A phenylalanine near the end of a helix marks one side of the site studied here, on a chemotaxis phosphatase CheX-like domain-containing protein from Desulfobulbaceae. The binder was a 71-residue miniprotein. All structures and outcomes below were computed with a structural model, and although plausible, they have not been checked by experiment.

Target sequence: MDEQFRQMIYDTFSEVFETMFFTFLEPIDELPGAAAFSGDDDYIQANIAYHGPESGSFTLCLPRRLARNITMNFLGVDEGEVSEAQMLDTAKETANMAVGSLLGRVDPGGEARLHIPEAHLLDEFSVRELLEQPGVLLFNTDFGSLWVVFSK

Starting binder sequence: MLSREEMKKIIEEGIEEAKEKGNNLIVYLLEKLKEKLENGPIEEVNEAFQEVFRRIYIFLVLKAKSYREYR

In silico complex, binder last:
Amino acid sequence: MDEQFRQMIYDTFSEVFETMFFTFLEPIDELPGAAAFSGDDDYIQANIAYHGPESGSFTLCLPRRLARNITMNFLGVDEGEVSEAQMLDTAKETANMAVGSLLGRVDPGGEARLHIPEAHLLDEFSVRELLEQPGVLLFNTDFGSLWVVFSK
Amino acid sequence: MLSREEMKKIIEEGIEEAKEKGNNLIVYLLEKLKEKLENGPIEEVNEAFQEVFRRIYIFLVLKAKSYREYR
């Protein structure tokens, strides 16, 4: 993944999280080793693809704590009021807004089309597999690490 | 400042649109606002209305940067 595109992802995702969810994303340039992450967090995965002159897909992996917090901020509700379905819906809309906004920068002619996002709870989250992906980006947040994987 | 009846019409139209588009988060947000409209003091209702629609506006601005979704 070229550095300019990586920087656009950093900037776009940070803008969406800060604007919609009041959540600061700190990009991590040097990926830590797998031992830095415990296996006790539950994750939500959201997927979205696009097609057109160029095609691609994004995978977002959010720890449950992060998904709960951004859902609370969007809906203006207390922690105990957030349902799993609402967290999945929030993850899908996050993927849509972030990738759609990114496409607005890289495809100003509007030729690419987004697919409908989907999201689900992860049965197993493998840090080692993600750290080996060439298109992986990692952000720190106050509520855990956000993983973003771009695939062409 | 909008009247209760004006706010109710806007909220109900918003709920119908959000349901048609399958946006469950906005449906939830607007239905909670409708409950507050029916039961709350007008000053609190007006503040909640302004906040909810500011969030919806920001959501729509960010989404307008995207291409049309397949449904």
């Amino acid at each position: 993944m070229d550095e300019q595109f990586r920087q656009m992802i950093y900037d776009t995702f940070s803008e969406v999280f800060e604007t919609m969810f009041f959540t600061f994303l700190e990009p991590i340039d040097e990926l830590p080793g797998a031992a830095a992450f415990s296996g006790d967090d539950d994750y939500i995965q959201a997927n979205i693809a696009y097609h057109g002159p160029e095609s691609g897909s994004f995978t977002l992996c959010l720890p449950r704590r992060l998904a709960r917090n951004i859902t609370m901020n969007f809906l203006g509700v207390d922690e105990g009021e957030v349902s799993e379905a609402q967290m999945l819906d929030t993850a899908k809309e996050t993927a849509n807004m972030a990738v759609g906004s990114l496409l607005g920068r890289v495809d100003p002619g509007g030729e690419a089309r987004l697919h409908i996002p989907e999201a689900h709870l992860l049965d197993e989250f493998s840090v080692r597999e993600l750290l080996e992906q060439p298109g992986v980006l990692l952000f720190n947040t106050d509520f855990g690490s956000l993983w973003v994987v771009f695939s062409k | 400042m909008l009247s209760r009846e004006e706010m109710k019409k806007i909220i109900e139209e918003g709920i119908e649109e959000a349901k048609e588009k399958g946006n469950n988060l906005i449906v939830y947000l607007l239905e909670k606002l409708k409950e507050k409209l029916e039961n709350g003091p007008i000053e609190e209702v007006n503040e909640a209305f302004q906040e909810v629609f500011r969030r919806i506006y920001i959501f729509l601005v960010l989404k307008a940067k995207s291409y049309r979704e397949y449904r």

In the starting model, the binder's second helix rested against target Phe74 and Leu75, its third helix crossed target Met20 and Met97, and its tail ran beside target Leu114. Each variant was made from, and compared with, the running best. All mutations were in the binder.

The first mutation, Leu62Phe, was predicted to be advantageous. The leucine, in the third helix, had touched only target Met20 and Met97. Phenylalanine kept both and also reached Glu15, Val16, Thr19 and Ser101. The broader ring probably covered this largely nonpolar patch more fully, outweighing the loss of a salt bridge from binder Lys65 to target Glu15. This variant became the running best.

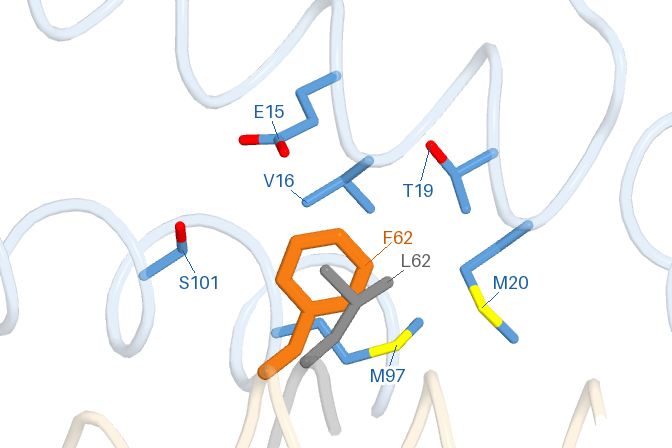
Leu62Phe near target Val16, Thr19, Met20 and Met97, with the old side chain gray, the new one orange and target residues blue. These views use one predicted model apiece and draw its polar contacts as dashes; the text follows the consensus of the predictions, so the two can differ.

Glu38Lys with Phe59Val was predicted to be tolerated, leaving the running best unchanged. Position 38, in the second helix, had no stable contact with the target with either charge. In the third helix, Phe59 had touched target Glu93 and Met97, whereas valine touched Phe74 and Met97. A large ring appeared unnecessary there.

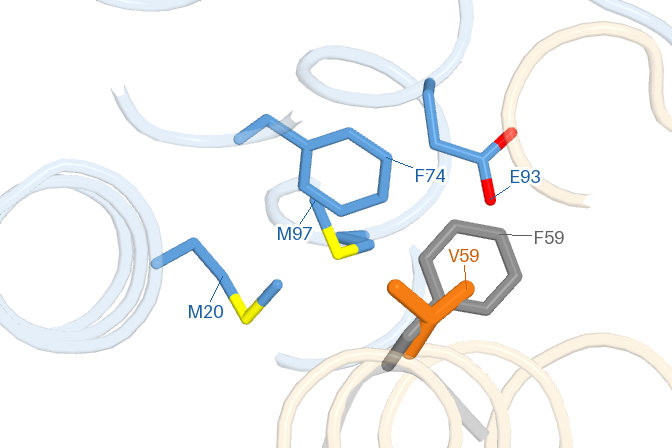
Phe59Val beside target Met20, Phe74, Glu93 and Met97.

The combination of Leu25Asn and Arg55Ser was predicted to be severely damaging. Leu25, in the second helix, had lain against target Phe74, Leu75, Asp89 and Thr90, while Arg55, in the third, had hydrogen-bonded to the Phe74 backbone. Short polar replacements could plausibly weaken both attachments, but the model found no reliable placement for the binder, so the new contacts were unknown.

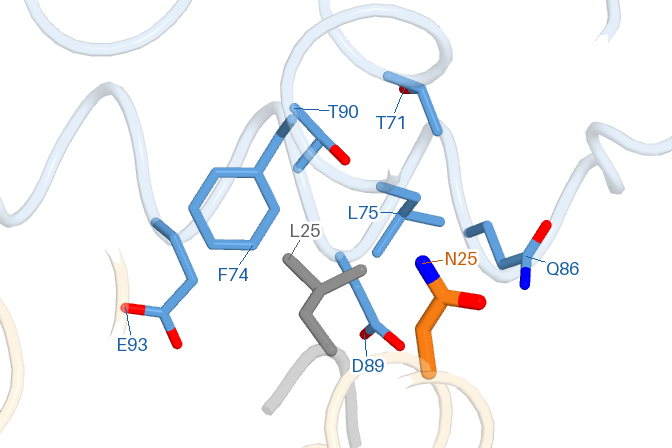
Leu25Asn, overlaid on the earlier pose, near target Phe74, Leu75, Asp89 and Thr90.

On its own, Glu69Asn was predicted to be tolerated, with no gain to carry forward. This tail glutamate had only grazed target Arg113, Leu114 and Ile116, and asparagine settled against Ile116. The negative charge seemed to contribute little.

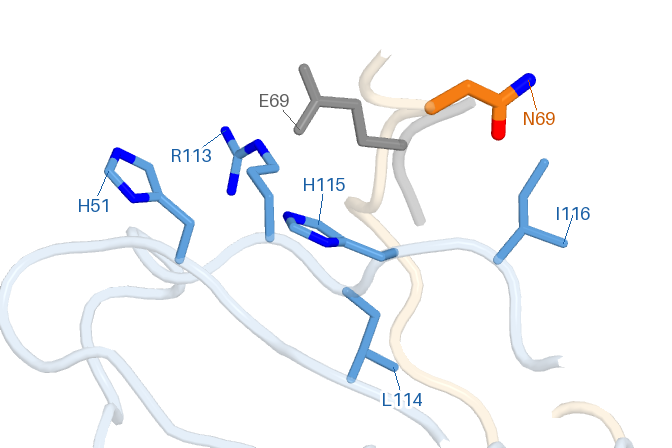
Glu69Asn alongside target Arg113, Leu114, His115 and Ile116.

Arg54Phe and Arg71Lys together were predicted to be neutral and were not retained. Arg54, in the third helix, had brushed target Phe22, and the terminal Arg71 had rested on target His115. Neither replacement made a lasting contact, suggesting that both positions were peripheral.

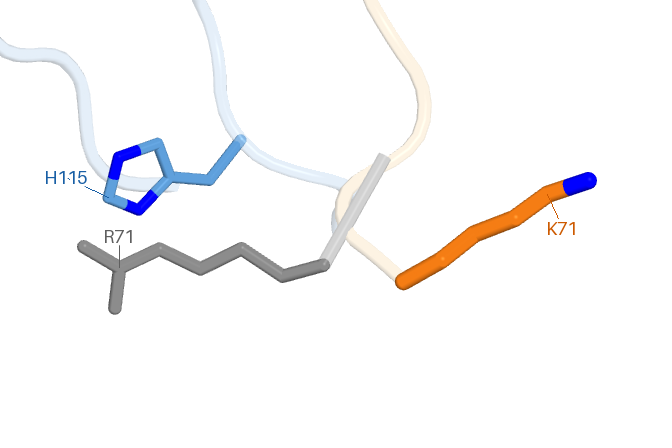
Arg71Lys and target His115.

For Leu29Tyr with Lys65Val, the predicted effect was strongly damaging. Leu29, in the second helix, had fitted against target Phe74 and Leu75, and Lys65, in the tail, had touched target Ser101. Tyrosine may have been too bulky for the leucine's place, but without a trustworthy model of the complex, neither mutation could be singled out.

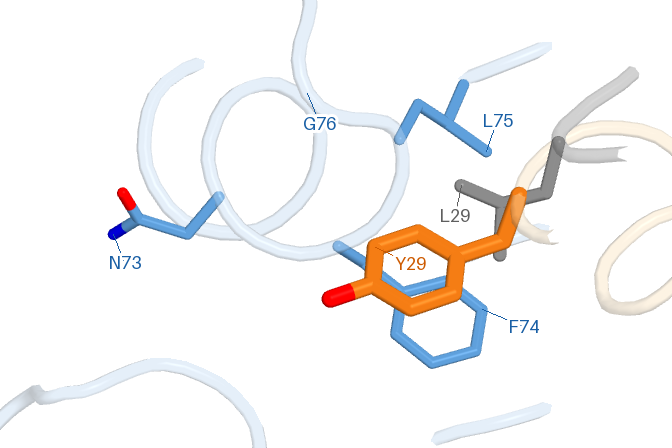
Leu29Tyr near target Asn73, Phe74, Leu75 and Gly76.

Ile58Leu combined with Phe59Val was predicted to be highly advantageous. In the third helix, Leu58 touched target Thr19 and Met20, just as isoleucine had. Val59 added target Phe74 to that position's contacts with Glu93 and Met97, and binder Lys63 gained packing against Glu93, Asn96 and Met97. The reshaped pair may have let the helix sit more snugly. Phe59Val had brought no gain alongside Glu38Lys, which suggested a role for Leu58, although it was never tested alone. Both mutations joined the running best.

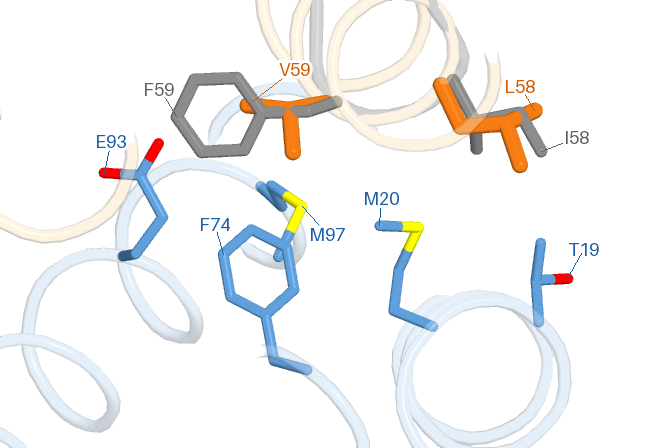
Ile58Leu and Phe59Val with target Thr19, Met20, Phe74, Glu93 and Met97.

The variant carrying Leu25Gln and Glu69Leu was predicted to be very damaging. Gln25 kept most of the leucine's neighbors and hydrogen-bonded to target Thr90, but lost Gln86 and Glu93 and placed a polar amide against Phe74 and Leu75. In the tail, Leu69 lost the glutamate's backbone hydrogen bond to target Leu114 and its contact with His115. Either change could have mattered, and the new hydrogen bond did not compensate.

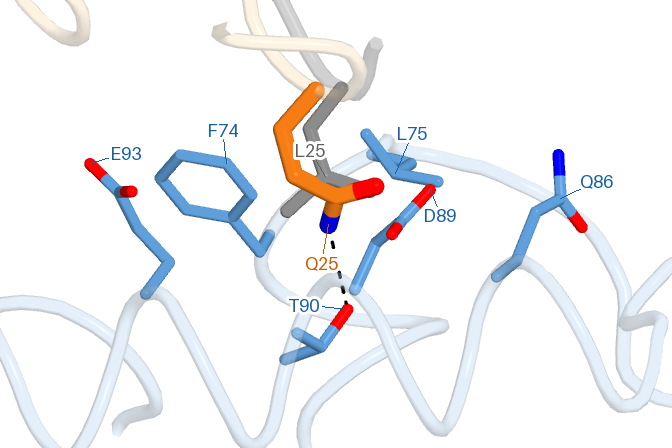
Leu25Gln among target Phe74, Leu75, Gln86, Asp89, Thr90 and Glu93.

Pairing Phe62Lys with Tyr67Trp was predicted to be markedly damaging. The binder adopted a different pose, in which Lys62 formed a salt bridge with target Glu18 but no longer touched Val16, Met20 or Met97. Tail residue Tyr67 had contacted target Arg113 and hydrogen-bonded to Leu114 through its backbone, whereas tryptophan held no stable contact. An ion pair was apparently a poor exchange for these losses.

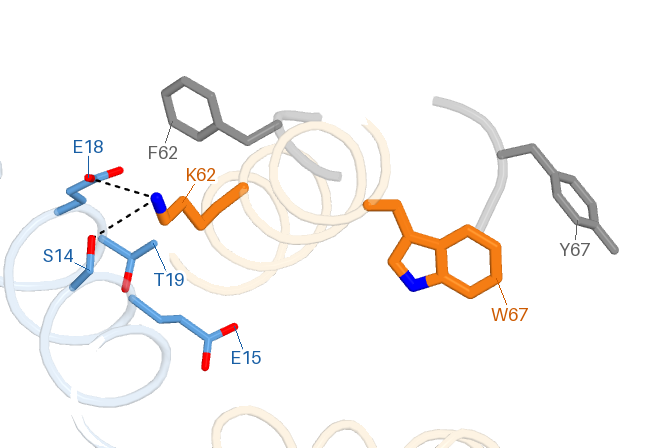
Phe62Lys and Tyr67Trp, with the old binder overlaid on the new pose, near target Ser14, Glu15, Glu18 and Thr19.

Arg55Asn together with Phe62Trp was predicted to be heavily damaging. Arg55 had hydrogen-bonded to the backbone of target Asn73 and Phe74, an arrangement suited to a long, positive side chain near a helix's carboxyl end. The shorter asparagine only skimmed Met20 and Phe74. Trp62 kept all the phenylalanine's contacts and added target Ser101, so losing the arginine was the more visible explanation. However, binder Lys63 also lost packing on target Glu93 and Met97, and crowding by tryptophan remained possible.

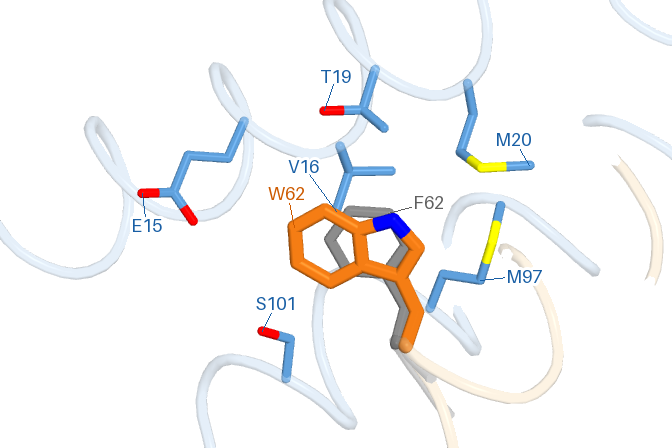
Phe62Trp against target Glu15, Val16, Thr19, Met20, Met97 and Ser101.

The next variant, Tyr28Ala with Glu69Asp, was predicted to be tolerated and did not replace the running best. In the second helix, Ala28 kept the tyrosine's contact with target Leu75 but lost Val77, while binder Ile26 gained Phe74. Asp69 touched target Leu114 without the earlier backbone hydrogen bond. Neither the ring at 28 nor that bond seemed essential.

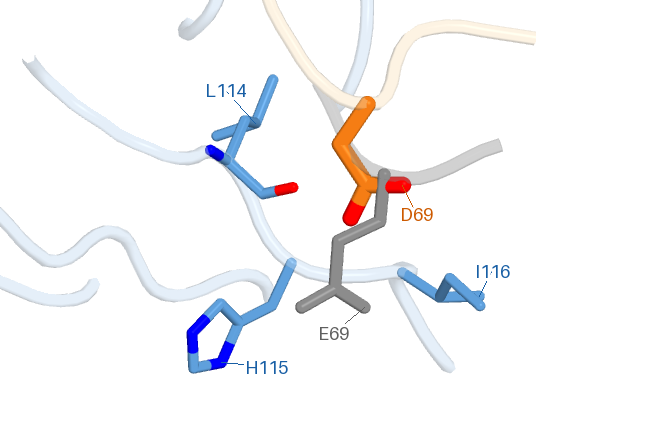
Glu69Asp beside target Leu114, His115 and Ile116.

A large damaging effect was predicted for Val61Ile with Lys63Pro, both in the third helix. Position 61 had no persistent target contact before or after. Lys63 had formed a salt bridge with target Glu93 and lain against Asn96 and Met97, but proline only grazed Asn96 and Gly100. It removed the charge and, lacking a backbone amide hydrogen, may also have distorted the helix, making it the likelier cause.

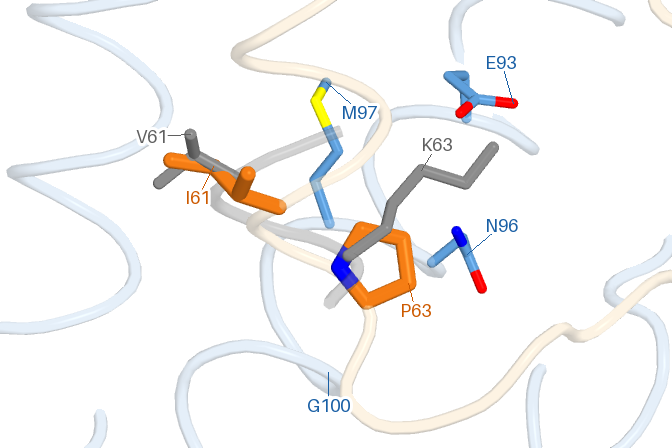
Lys63Pro and Val61Ile, shown with target Glu93, Asn96, Met97 and Gly100.

Phe62Val and Tyr67Gln were jointly predicted to be strongly damaging. Of the phenylalanine's target partners, valine reached only Met97. Gln67 lost the contacts with target Arg113 and Leu114 and merely brushed Gly109 and Gly110. Valine was probably too small to span the patch, though the tail change could have contributed.

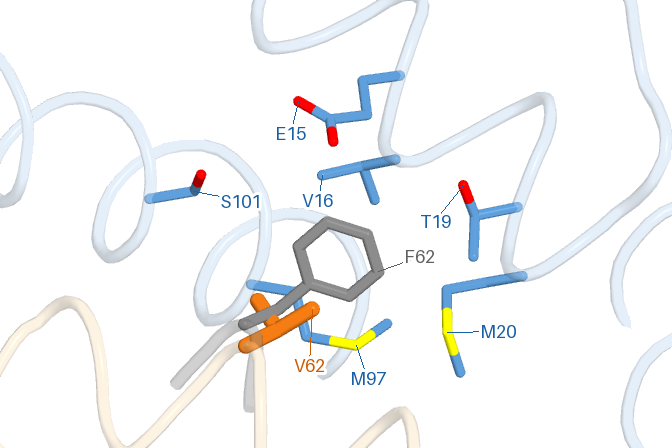
Phe62Val facing target Val16, Thr19, Met20 and Met97.

With Phe62Arg and Arg71Gly, the variant was predicted to be severely damaged. Arg62 still touched target Val16, Met20 and Met97 and hydrogen-bonded to Thr19, but brought a charge into nonpolar surroundings. Gly71 lost a contact with target Ile116 while removing a possible repulsion from Lys92. Since the terminal contact had seemed dispensable earlier, position 62 was the stronger suspect.

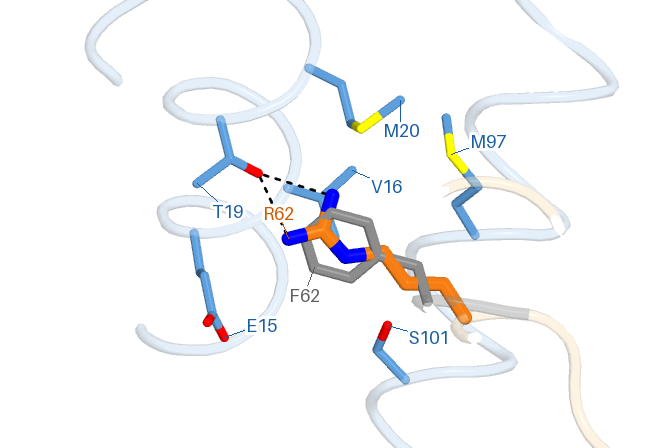
Phe62Arg near target Val16, Thr19, Met20 and Met97.

Leu29Thr plus Arg55Tyr was predicted to be very damaging. Both original residues had touched target Phe74. Threonine offered less nonpolar surface than leucine, and tyrosine could not reproduce arginine's charged, multiple hydrogen-bond donor. These explanations remained tentative because the binder could not be placed with confidence.

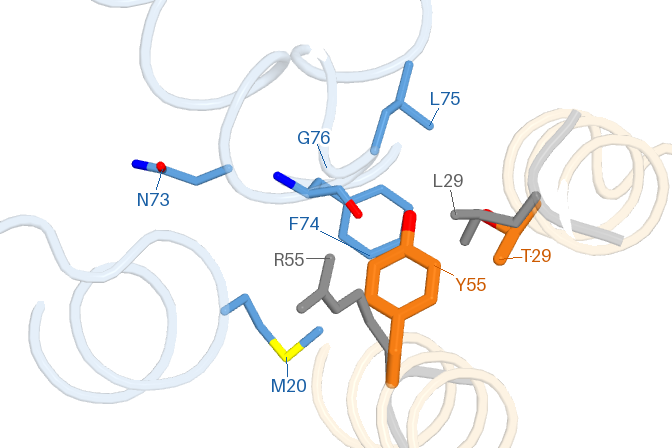
Leu29Thr and Arg55Tyr, superimposed on the earlier pose, with target Met20, Asn73, Phe74 and Leu75.

The prediction for Phe62Gln with Glu69Val was a sharply damaging effect. Gln62 retained only target Met97, and Val69 gave up Leu114 and His115 for a glancing contact with Ile116. Position 69 had accepted other replacements, though only polar ones, so the lost aromatic packing was a likely but unproven cause.

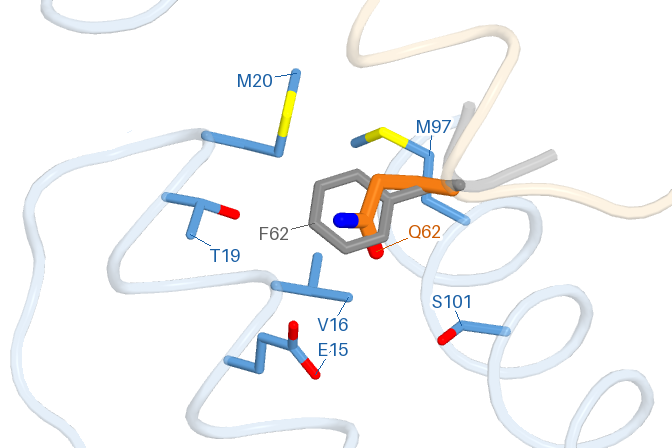
Phe62Gln with target Val16, Thr19, Met20 and Met97.

Lys63Arg with Ala64Gly was predicted to be advantageous. Arg63 preserved the salt bridge with target Glu93 and the contact with Asn96, while losing Met97. Position 64, just beyond the third helix, had no stable target contact in either form. New hydrogen bonds joined binder Lys32 to the backbone of target Gly76, and the backbone of binder Phe62 to that of target Ser101, although Arg55 lost its bond to target Asn73. Glycine may have eased the turn into the tail, but the two mutations' effects could not be separated. Both were kept.

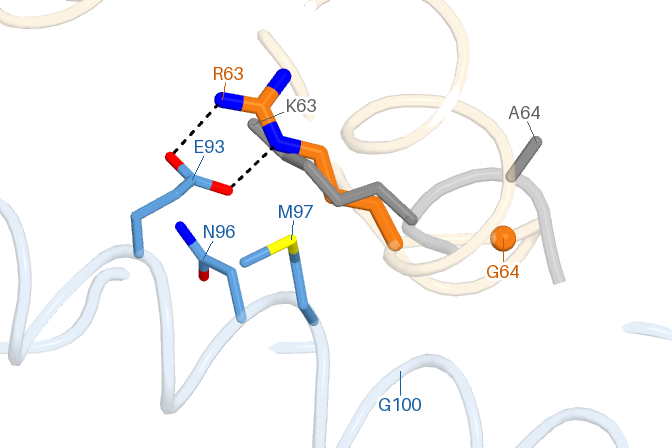
Lys63Arg and Ala64Gly near target Glu93, Asn96, Met97 and Gly100.

That variant was the best overall. It carried Ile58Leu, Phe59Val, Leu62Phe, Lys63Arg and Ala64Gly, had a confidently modelled interface, and was predicted to be far better than the starting design.

Final binder sequence: MLSREEMKKIIEEGIEEAKEKGNNLIVYLLEKLKEKLENGPIEEVNEAFQEVFRRIYLVLVFRGKSYREYR

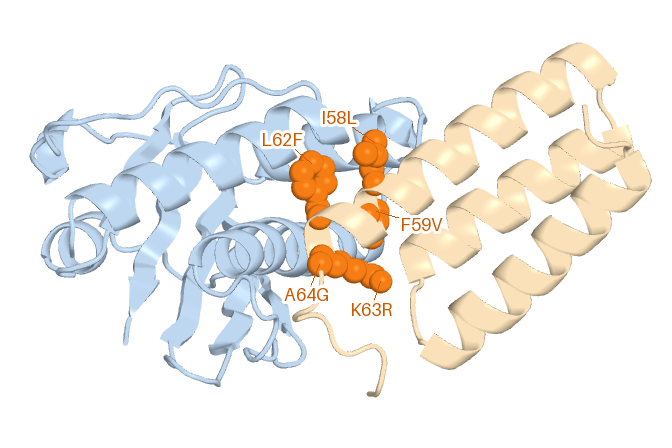
The final complex, with the target pale blue, the binder pale orange and the side chains that differ from the start as orange spheres.

Overall, the predictions favored nonpolar cover over two target patches. Around Val16, Thr19, Met20 and Met97, they favored phenylalanine at binder position 62, the only gain traced to a single mutation, supported by leucine at 58 and valine at 59. Against target Phe74 and Leu75, they favored keeping leucines at binder positions 25 and 29. At the edges, they favored arginine at 55 for the Phe74 backbone and a long positive side chain at 63 for Glu93, with glycine at 64 accompanying the arginine. Tyr67 seemed worth keeping beside target Leu114, whereas binder positions 28, 38, 54, 69 and 71 allowed some change.

The substitutions to avoid, all inferred from paired mutations, were small, polar or charged residues at 62, polar residues at 25 or 29, replacements of Arg55, and proline at 63. In these models, an extra hydrogen bond or salt bridge did not rescue a variant that had given up well-fitted nonpolar packing.